The target is coenzyme F420:L-glutamate ligase from Clostridia.

Target sequence: MNVYEAATKRRTVRKFKQDRIQADILKKFVDAARLSPQGANLQALKYIIVTEKTLTDIIFTATSWAGYIRPTHNPQENERPVAYIVPLVDSEIKNTNYDNDAGAAIQTILLTAYEEGIASCWLGAINKEIIKNTLEIPDKYIIHSLIALGYPAESPEVVKVGEDGSIKYYKDESGVLHVPKRCLDDVLIMVK

Starting minibinder sequence: SIEKKLRLLEILAKDMAIVIRRMIRIQSSTDDGSEGYRTLEDQLEMLAKIFIEVAEEVIEELKQ

The predicted pose of the binder on its target:
């Protein structure tokens, strides 16, 4: 699989098979992320990998999933993520303007996971206090967000943004999640 | 190990306390926070289930 294929085919997945992921595979994703572009080469991002079943069950309690989709699209017990990666910001290195850094590193994780056949969901709606206490994260680290991982148990579809202009996710009659995306001509203003 | 599981029980107790404290804050508010409160109830219920499961494992290991 080449980079263009991964970048265009990867979809956020919120329902996962329960097969476990080997830690060495997850370490590869963090290895790729540490080499992503970072402002002033500060490299303030740090990561925790979570694979132990009890810990992933606890972390799941701190997550919220796709709040505007109706009916809810929350994973059932047999569809939950089997692993997490927690991107942290080392506040002793950088304490502001880190979202671009995190975006570059996290997208790198999502793409390298997709190449391994591993689906992902980048979660912002999380209870950071629970995650911090559960993983005993030192105060100097800022929890940026959470990456849920697992082998996919669903196949969301990209659809064209319709005449109403809505970008909201929805389910079709078969229960398949549709993700509206603006067409290339809408986002490519010009070639000069 | 039993030591590892006892540490997990301590962590779970603290996580449940975090959720309970937030639930108390919402109840003392004049806001209609019913959606937020229900989310916290779901979190507490899931944490309690995990706590009971780990505690049962500890009890079973102590019978050996």
């Amino acid at each position: 699989m080449n980079v263009y294929e991964a970048a265009t085919k990867r979809r956020t997945v919120r329902k996962f098979k329960q097969d476990r992921i080997q830690a060495d595979i997850l370490k590869k994703f963090v290895d790729a992320a540490r080499l992503s572009p970072q402002g002033a080469n500060l490299q303030a991002l740090k990561y925790i990998i979570v694979t132990e079943k009890t810990l992933t069950d606890i972390i799941f309690t701190a997550t919220s999933w796709a709040g505007y989709i109706r009916p809810t699209h929350n994973p059932q017990e047999n569809e939950r993520p089997v692993a997490y990666i927690v991107p942290l910001v080392d506040s002793e290195i950088k304490n502001t303007n880190y979202d671009n850094d995190a975006g570059a590193a996290i997208q790198t994780i999502l793409l390298t996971a997709y190449e391994e056949g591993i689906a992902s969901c980048w979660l912002g709606a999380i209870n950071k206090e629970i995650i911090k206490n559960t993983l005993e994260i030192p105060d100097k680290y800022i929890i940026h967000s959470l990456i849920a991982l697992g082998y996919p148990a669903e196949s969301p579809e990209v659809v064209k943004v319709g005449e109403d202009g809505s970008i909201k996710y929805y389910k079709d009659e078969s229960g398949v999640l549709h993700v509206p995306k603006r067409c290339l001509d809408d986002v490519l203003i010009m070639v000069k | 190990s039993i030591e590892k599981k006892l540490r997990l029980l301590e962590i779970l107790a603290k996580d449940m306390a975090i959720v309970i404290r937030r639930m108390i804050r919402i109840q003392s508010s004049t806001d209609d926070g019913s959606e937020g409160y229900r989310t916290l109830e779901d979190q507490l219920e899931m944490l309690a289930k995990i706590f009971i499961e780990v505690a049962e494992e500890v009890i079973e290991e102590l019978k050996q």

All structures and effects on binding described here are computed, coming from a model's assessment of the interface rather than from measurement.

## Round 1

K14->R, in the binder's first helix, leaves the ranking about the same. The lysine only grazes target N133, while the arginine rests against it. That extra contact brings no evident benefit, so the starting design remains the parent sequence.

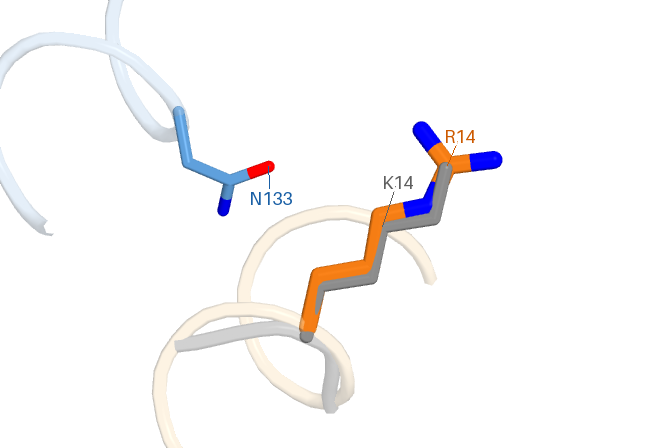
K14->R beside target N133, with the old side chain in gray, the new one in orange and target residues in blue. The close-ups each come from a single predicted structure, whose polar contacts are dashed; the text follows the consensus of the predictions, so the two can differ.

## Round 2

L47->D, in the second helix, is predicted to destabilize the complex severely. The leucine lies against target T61, and with aspartate the model cannot place the binder reliably. A likely cause is the cost of burying a charge where a nonpolar side chain fits. L47 stays.

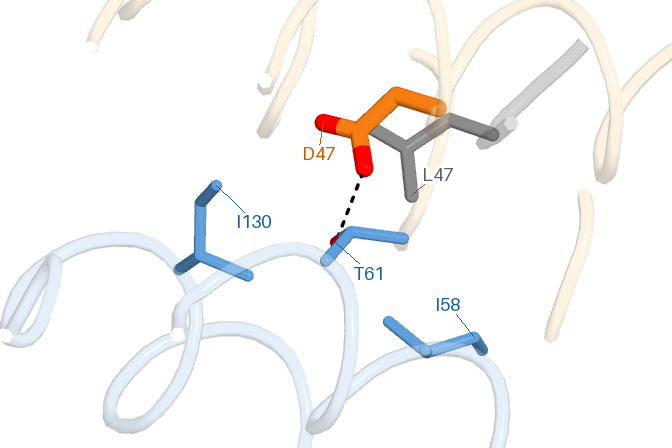
L47->D near target I58, T61 and I130.

## Round 3

With R22->E and I50->L together, the design ranks lower and is dropped. In the parent sequence, R22 hydrogen-bonds to target N127 and forms a salt bridge with E129, while I50 sits against target D57 and I58. The variant has no dependable binding geometry. Glutamate could repel E129, and leucine's different branching could spoil the fit, but the effects cannot be separated.

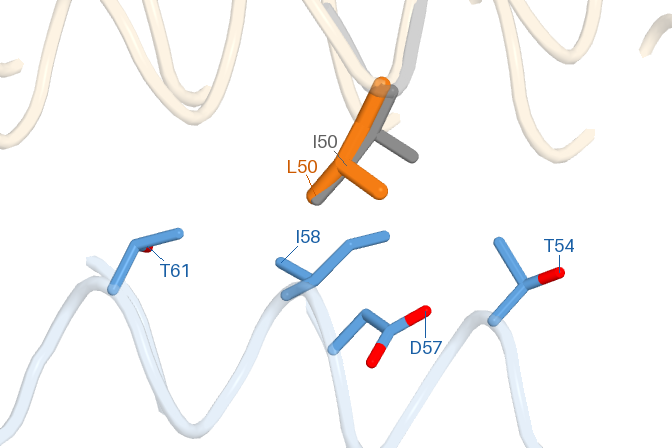
I50->L with target T54, D57, I58 and T61.

## Round 4

The pair E10->S and D15->S makes the binder less likely to bind, by the model. Binder E10 has no lasting contact with the target, whereas D15 hydrogen-bonds to target N133 and T134. The variant's placement is uncertain. Serine may be too short to reach both partners, though it also favors helices less than glutamate does at position 10. Neither swap is kept.

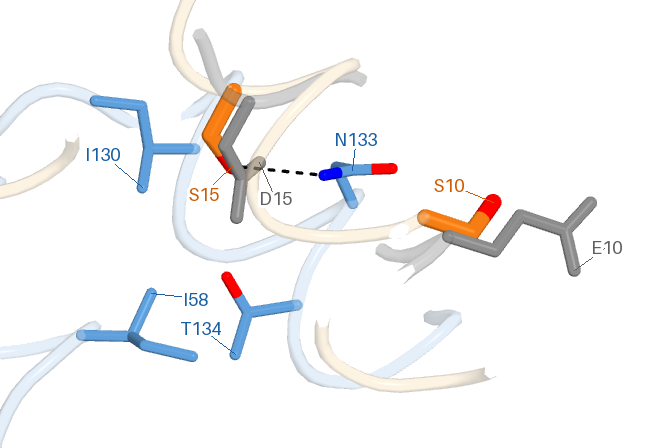
D15->S and E10->S, with target I58, I130, N133 and T134.

## Round 5

Combining L8->K with I11->E is expected to reduce affinity sharply. L8 leans on target T54, and I11 touches target T134 while making a backbone hydrogen bond with N133. No convincing arrangement of the complex emerges after the swaps. Charges probably suit this stretch of the first helix poorly, although either swap could be responsible. Both are discarded.

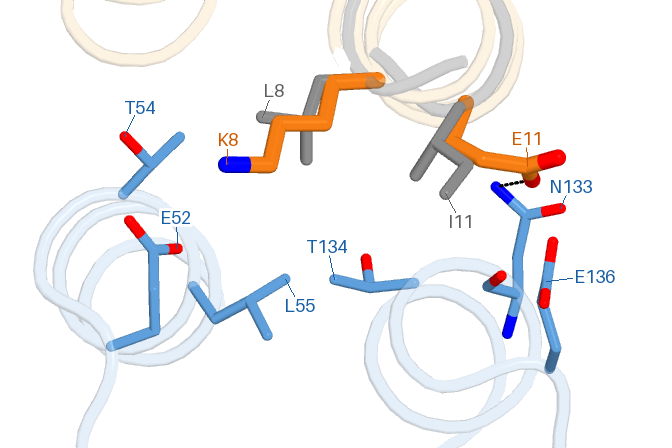
I11->E and L8->K among target E52, T54, L55, N133, T134 and E136.

## Round 6

I18->V with M46->F ranks far lower, leaving the parent sequence unchanged. I18 nestles against target E129, I130 and N133, and M46 covers target F60 and T61. The model cannot settle on a position for the variant. Both replacements are still hydrophobic, so shape is the probable issue: valine may leave a gap, or a rigid ring may not fit where flexible methionine does.

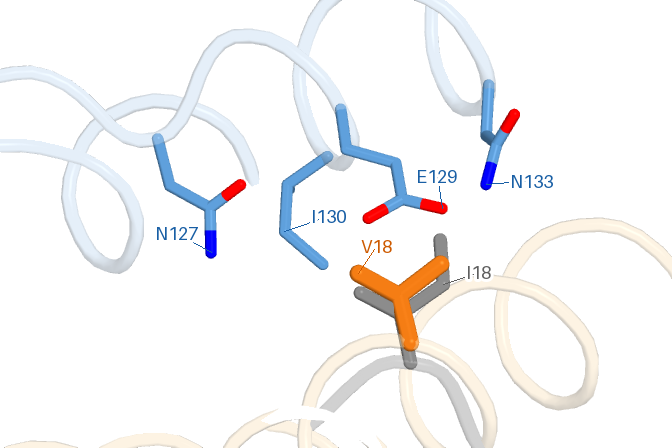
I18->V facing target N127, E129, I130 and N133.

## Round 7

Together, L8->Y and D42->R are predicted to stabilize the complex. Where leucine touches only target T54, tyrosine spreads across E52, T54 and L55. Binder D15 also gains contact with target I130. Position 42 has no consistent partner before or after, so the broad aromatic ring is the more plausible cause, though neither swap is tested alone. Both enter the parent sequence.

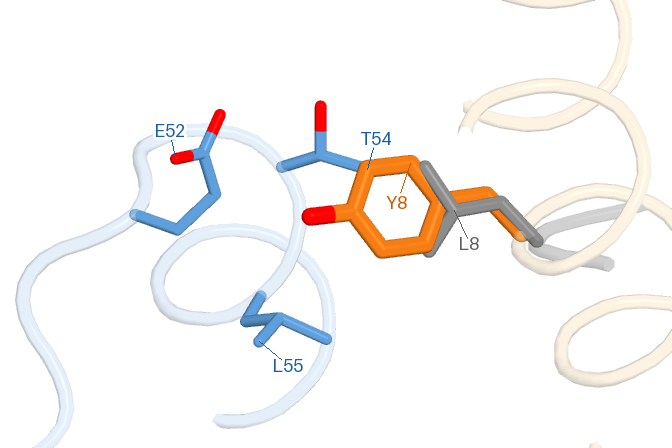
L8->Y alongside target E52, T54 and L55.

## Round 8

R22->Q is expected to enhance affinity and is carried forward. In the current parent sequence, the arginine's only contact is its salt bridge with target E129. Glutamine hydrogen-bonds to both N127 and E129. Binder Q43 also picks up a hydrogen bond to target N127, while binder I18 loses contact with I130. A shorter amide that can both donate and accept hydrogen bonds seems to suit this polar patch better than a long cation.

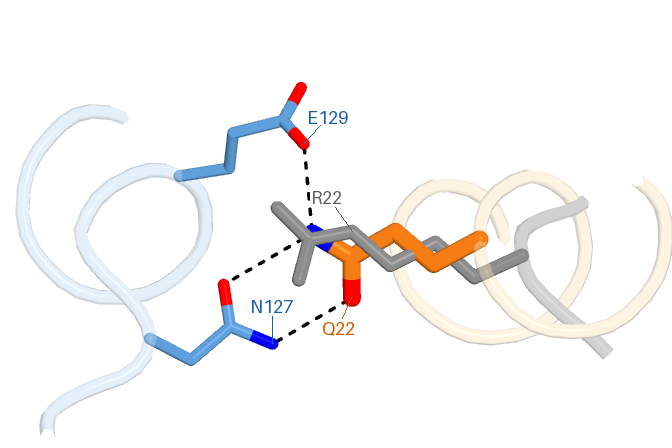
R22->Q next to target N127 and E129.

## Round 9

D15->S returns, now with Q43->M, and the design ranks lower. Serine keeps the hydrogen bond to target N133 but loses the one to T134, along with contact with I130. Q43 lies against target T61 and hydrogen-bonds to its backbone and to N127; methionine merely rests on A62 and N127. Both positions give up polar contacts, so either could account for the decline. The pair is dropped.

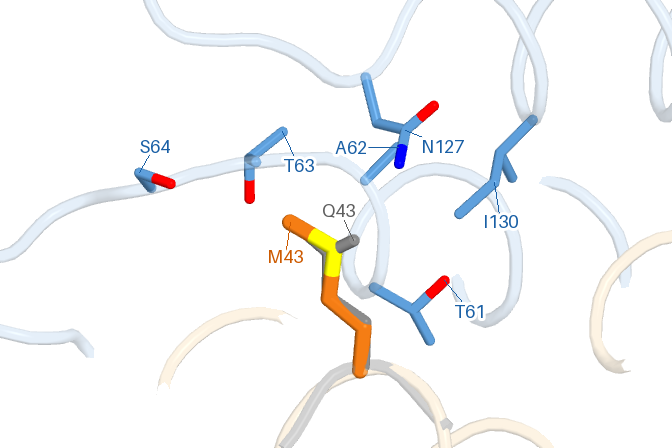
Q43->M amid target T61, A62, T63, S64, N127 and I130.

## Round 10

E53->R, in the second helix, has no clear effect on predicted affinity. The binder's glutamate makes no regular contact with the target. Arginine forms a salt bridge with target D57 but also comes close to the positive charge of target K53. Attraction and repulsion may roughly cancel, and the parent sequence stays as it is.

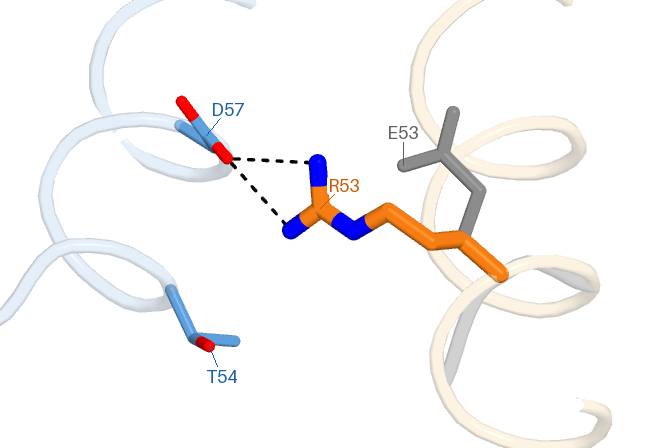
E53->R near target T54 and D57.

## Round 11

After L12->F, the binder is much less likely to bind, by the model. Leucine sits against target I58, and phenylalanine touches both I58 and T54. Binder L47 also gains contact with target I58, while binder D15 loses I130. The contacts do not clearly explain so large a drop, though the ring may crowd the interface and shift its neighbors. L12 is retained.

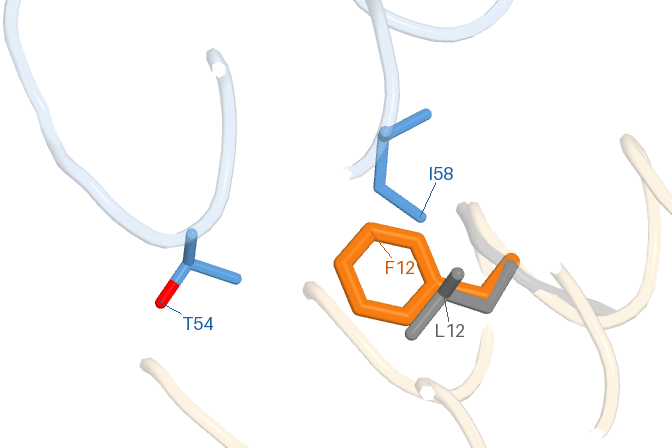
L12->F against target T54 and I58.

## Round 12

The double swap V19->I and L47->F is predicted to destabilize the complex strongly. Position 19 touches target I130 either way, while F47 extends beyond T61 to target I58 and I130. Binder R21 gains a salt bridge with target E129, but binder Q43 loses its hydrogen bond to N127, and M46 leaves target F60. The added bulk, from one swap or both, may push the second helix out of position. Neither is kept.

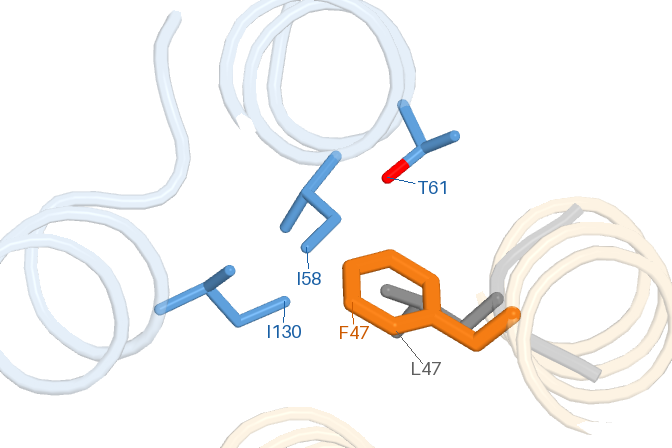
L47->F with target I58, T61 and I130.

## Round 13

Pairing D15->N with E53->R gives a design that ranks higher and becomes the parent sequence. Asparagine preserves the aspartate's hydrogen bonds to target N133 and T134 and its contact with I130. Binder R53 again pairs with target D57, close to K53. Since E53->R alone makes little difference in round 10, the gain points to D15->N, at least in this combination. A neutral amide is probably cheaper to bury than a carboxylate.

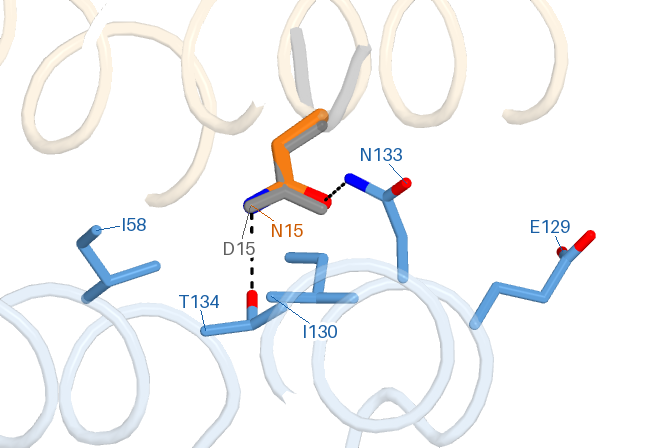
D15->N surrounded by target I58, E129, I130, N133 and T134.

## Round 14

I2->L and S28->E, both in the first helix, leave predicted binding essentially unchanged. Neither position engages the target consistently, before or after, which presumably explains the tolerance. The swaps are not adopted.

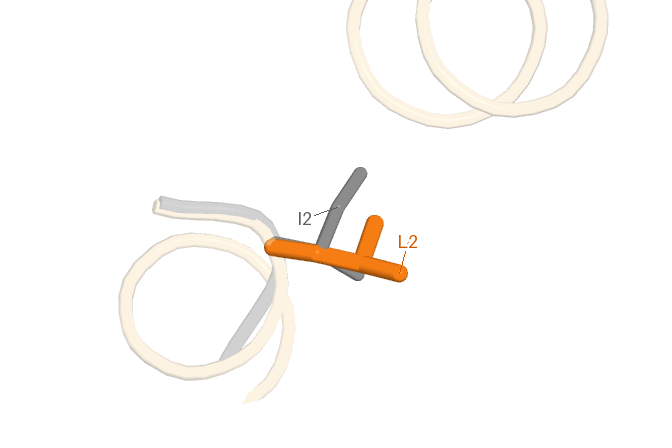
I2->L, with no target residue close enough to be drawn.

## Round 15

With I26->A and G36->E, the design ranks about level with the parent sequence. Neither the old nor the new side chains hold a contact with the target. Binder E35 gains a salt bridge with target R70, but this peripheral pairing brings no apparent advantage, and both swaps are set aside.

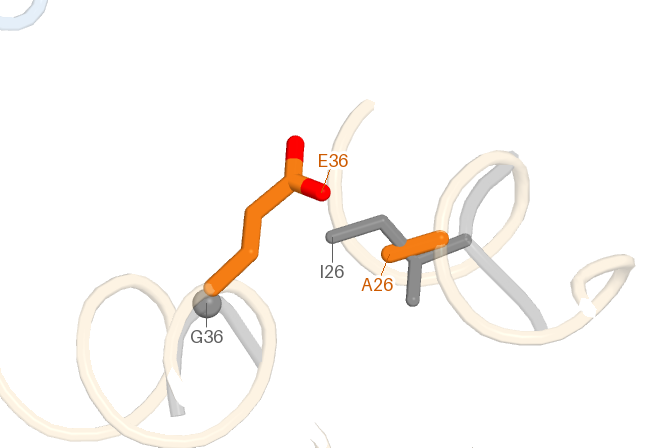
I26->A and G36->E, with no target residue near enough to show.

## Round 16

I18->D is expected to reduce affinity. Isoleucine lies against target E129 and N133; aspartate hydrogen-bonds to N133 but puts a negative charge beside E129. Binder Q22 loses its hydrogen bonds to target N127 and E129, and binder I11 loses its backbone bond with N133. Repulsion and lost packing appear to unsettle the first helix's contacts well beyond the swapped position. I18 stays.

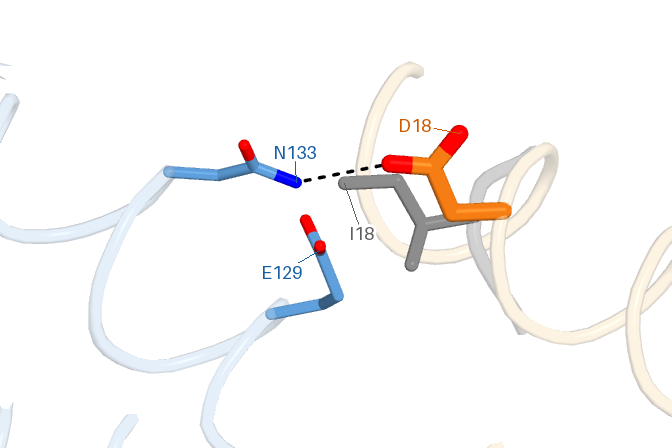
I18->D beside target E129 and N133.

## Round 17

Y8->F together with Q22->R ranks lower. In this parent sequence, Y8 hydrogen-bonds to target E52. Phenylalanine keeps the packing against E52, T54 and L55 but lacks the hydroxyl for that bond. R22 trades glutamine's hydrogen bonds to target N127 and E129 for a salt bridge with E129, and binder R25 loses its own bridge to that residue. Round 8 suggests that the arginine is at least partly responsible, leaving the hydroxyl's value uncertain. Both swaps are rejected.

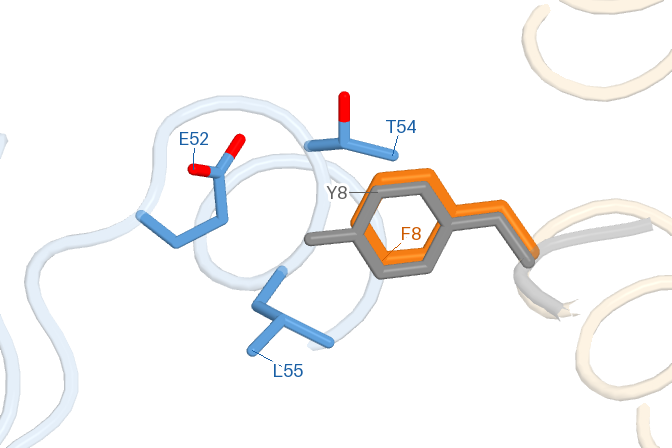
Y8->F over target E52, T54 and L55.

## Round 18

R25->E is predicted to neither stabilize nor destabilize the complex appreciably. The arginine's salt bridge with target E129 disappears, and glutamate finds no lasting partner, while binder Q43 gains contact with target I130. The bridge seems dispensable, perhaps because it lies at the edge of the interface. The parent sequence keeps R25.

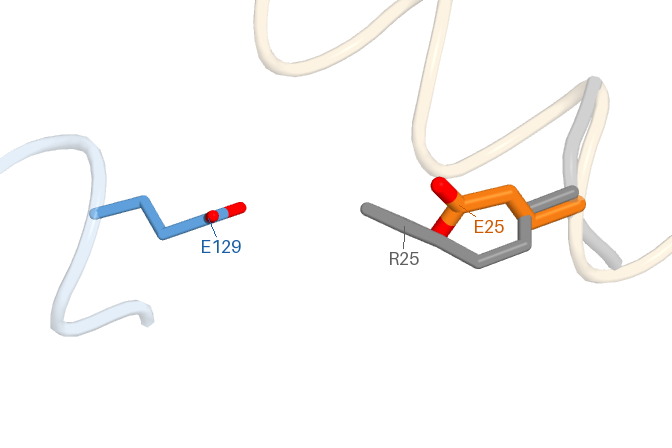
R25->E near target E129.

## Best design

The best design comes from round 13 and carries L8->Y, D15->N, R22->Q, D42->R and E53->R. It ranks far higher than the start, and the model is confident in its interface.

Final sequence: SIEKKLRYLEILAKNMAIVIRQMIRIQSSTDDGSEGYRTLERQLEMLAKIFIRVAEEVIEELKQ

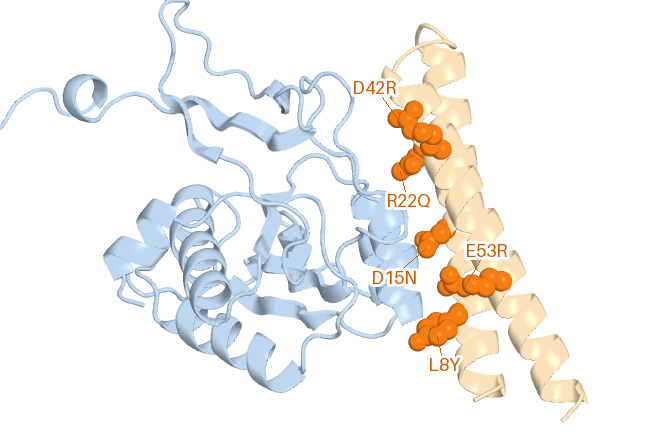
The whole final complex, with the target in pale blue, the binder in pale orange and side chains that differ from the start as orange spheres.

## What the predictions favor

The predictions favor two helices presenting closely fitted aliphatic side chains. Binder L12 and I50 meet target I58, M46 and L47 cover T61, V19 touches I130, I11 meets T134, and I18 lies against E129 and N133. Position 8 appears to have room for tyrosine across target E52, T54 and L55. Support for positions 8, 11, 19, 46 and 50 comes only from paired swaps.

At the polar sites, the model prefers neutral amides: N15 for target N133 and T134, Q22 for N127 and E129, and probably Q43 for N127 and the T61 backbone. Salt bridges from binder positions 25 and 53 seem to matter little, and the one from R7 to target E136 is untested.

The predictions argue against aspartate at 18 or 47, phenylalanine at 12 and, less directly, phenylalanine at 46 or 47, serine at 15 and charges at 8, 11 or 22. Additional contacts alone do not ensure higher predicted affinity; size and polarity have to suit the site.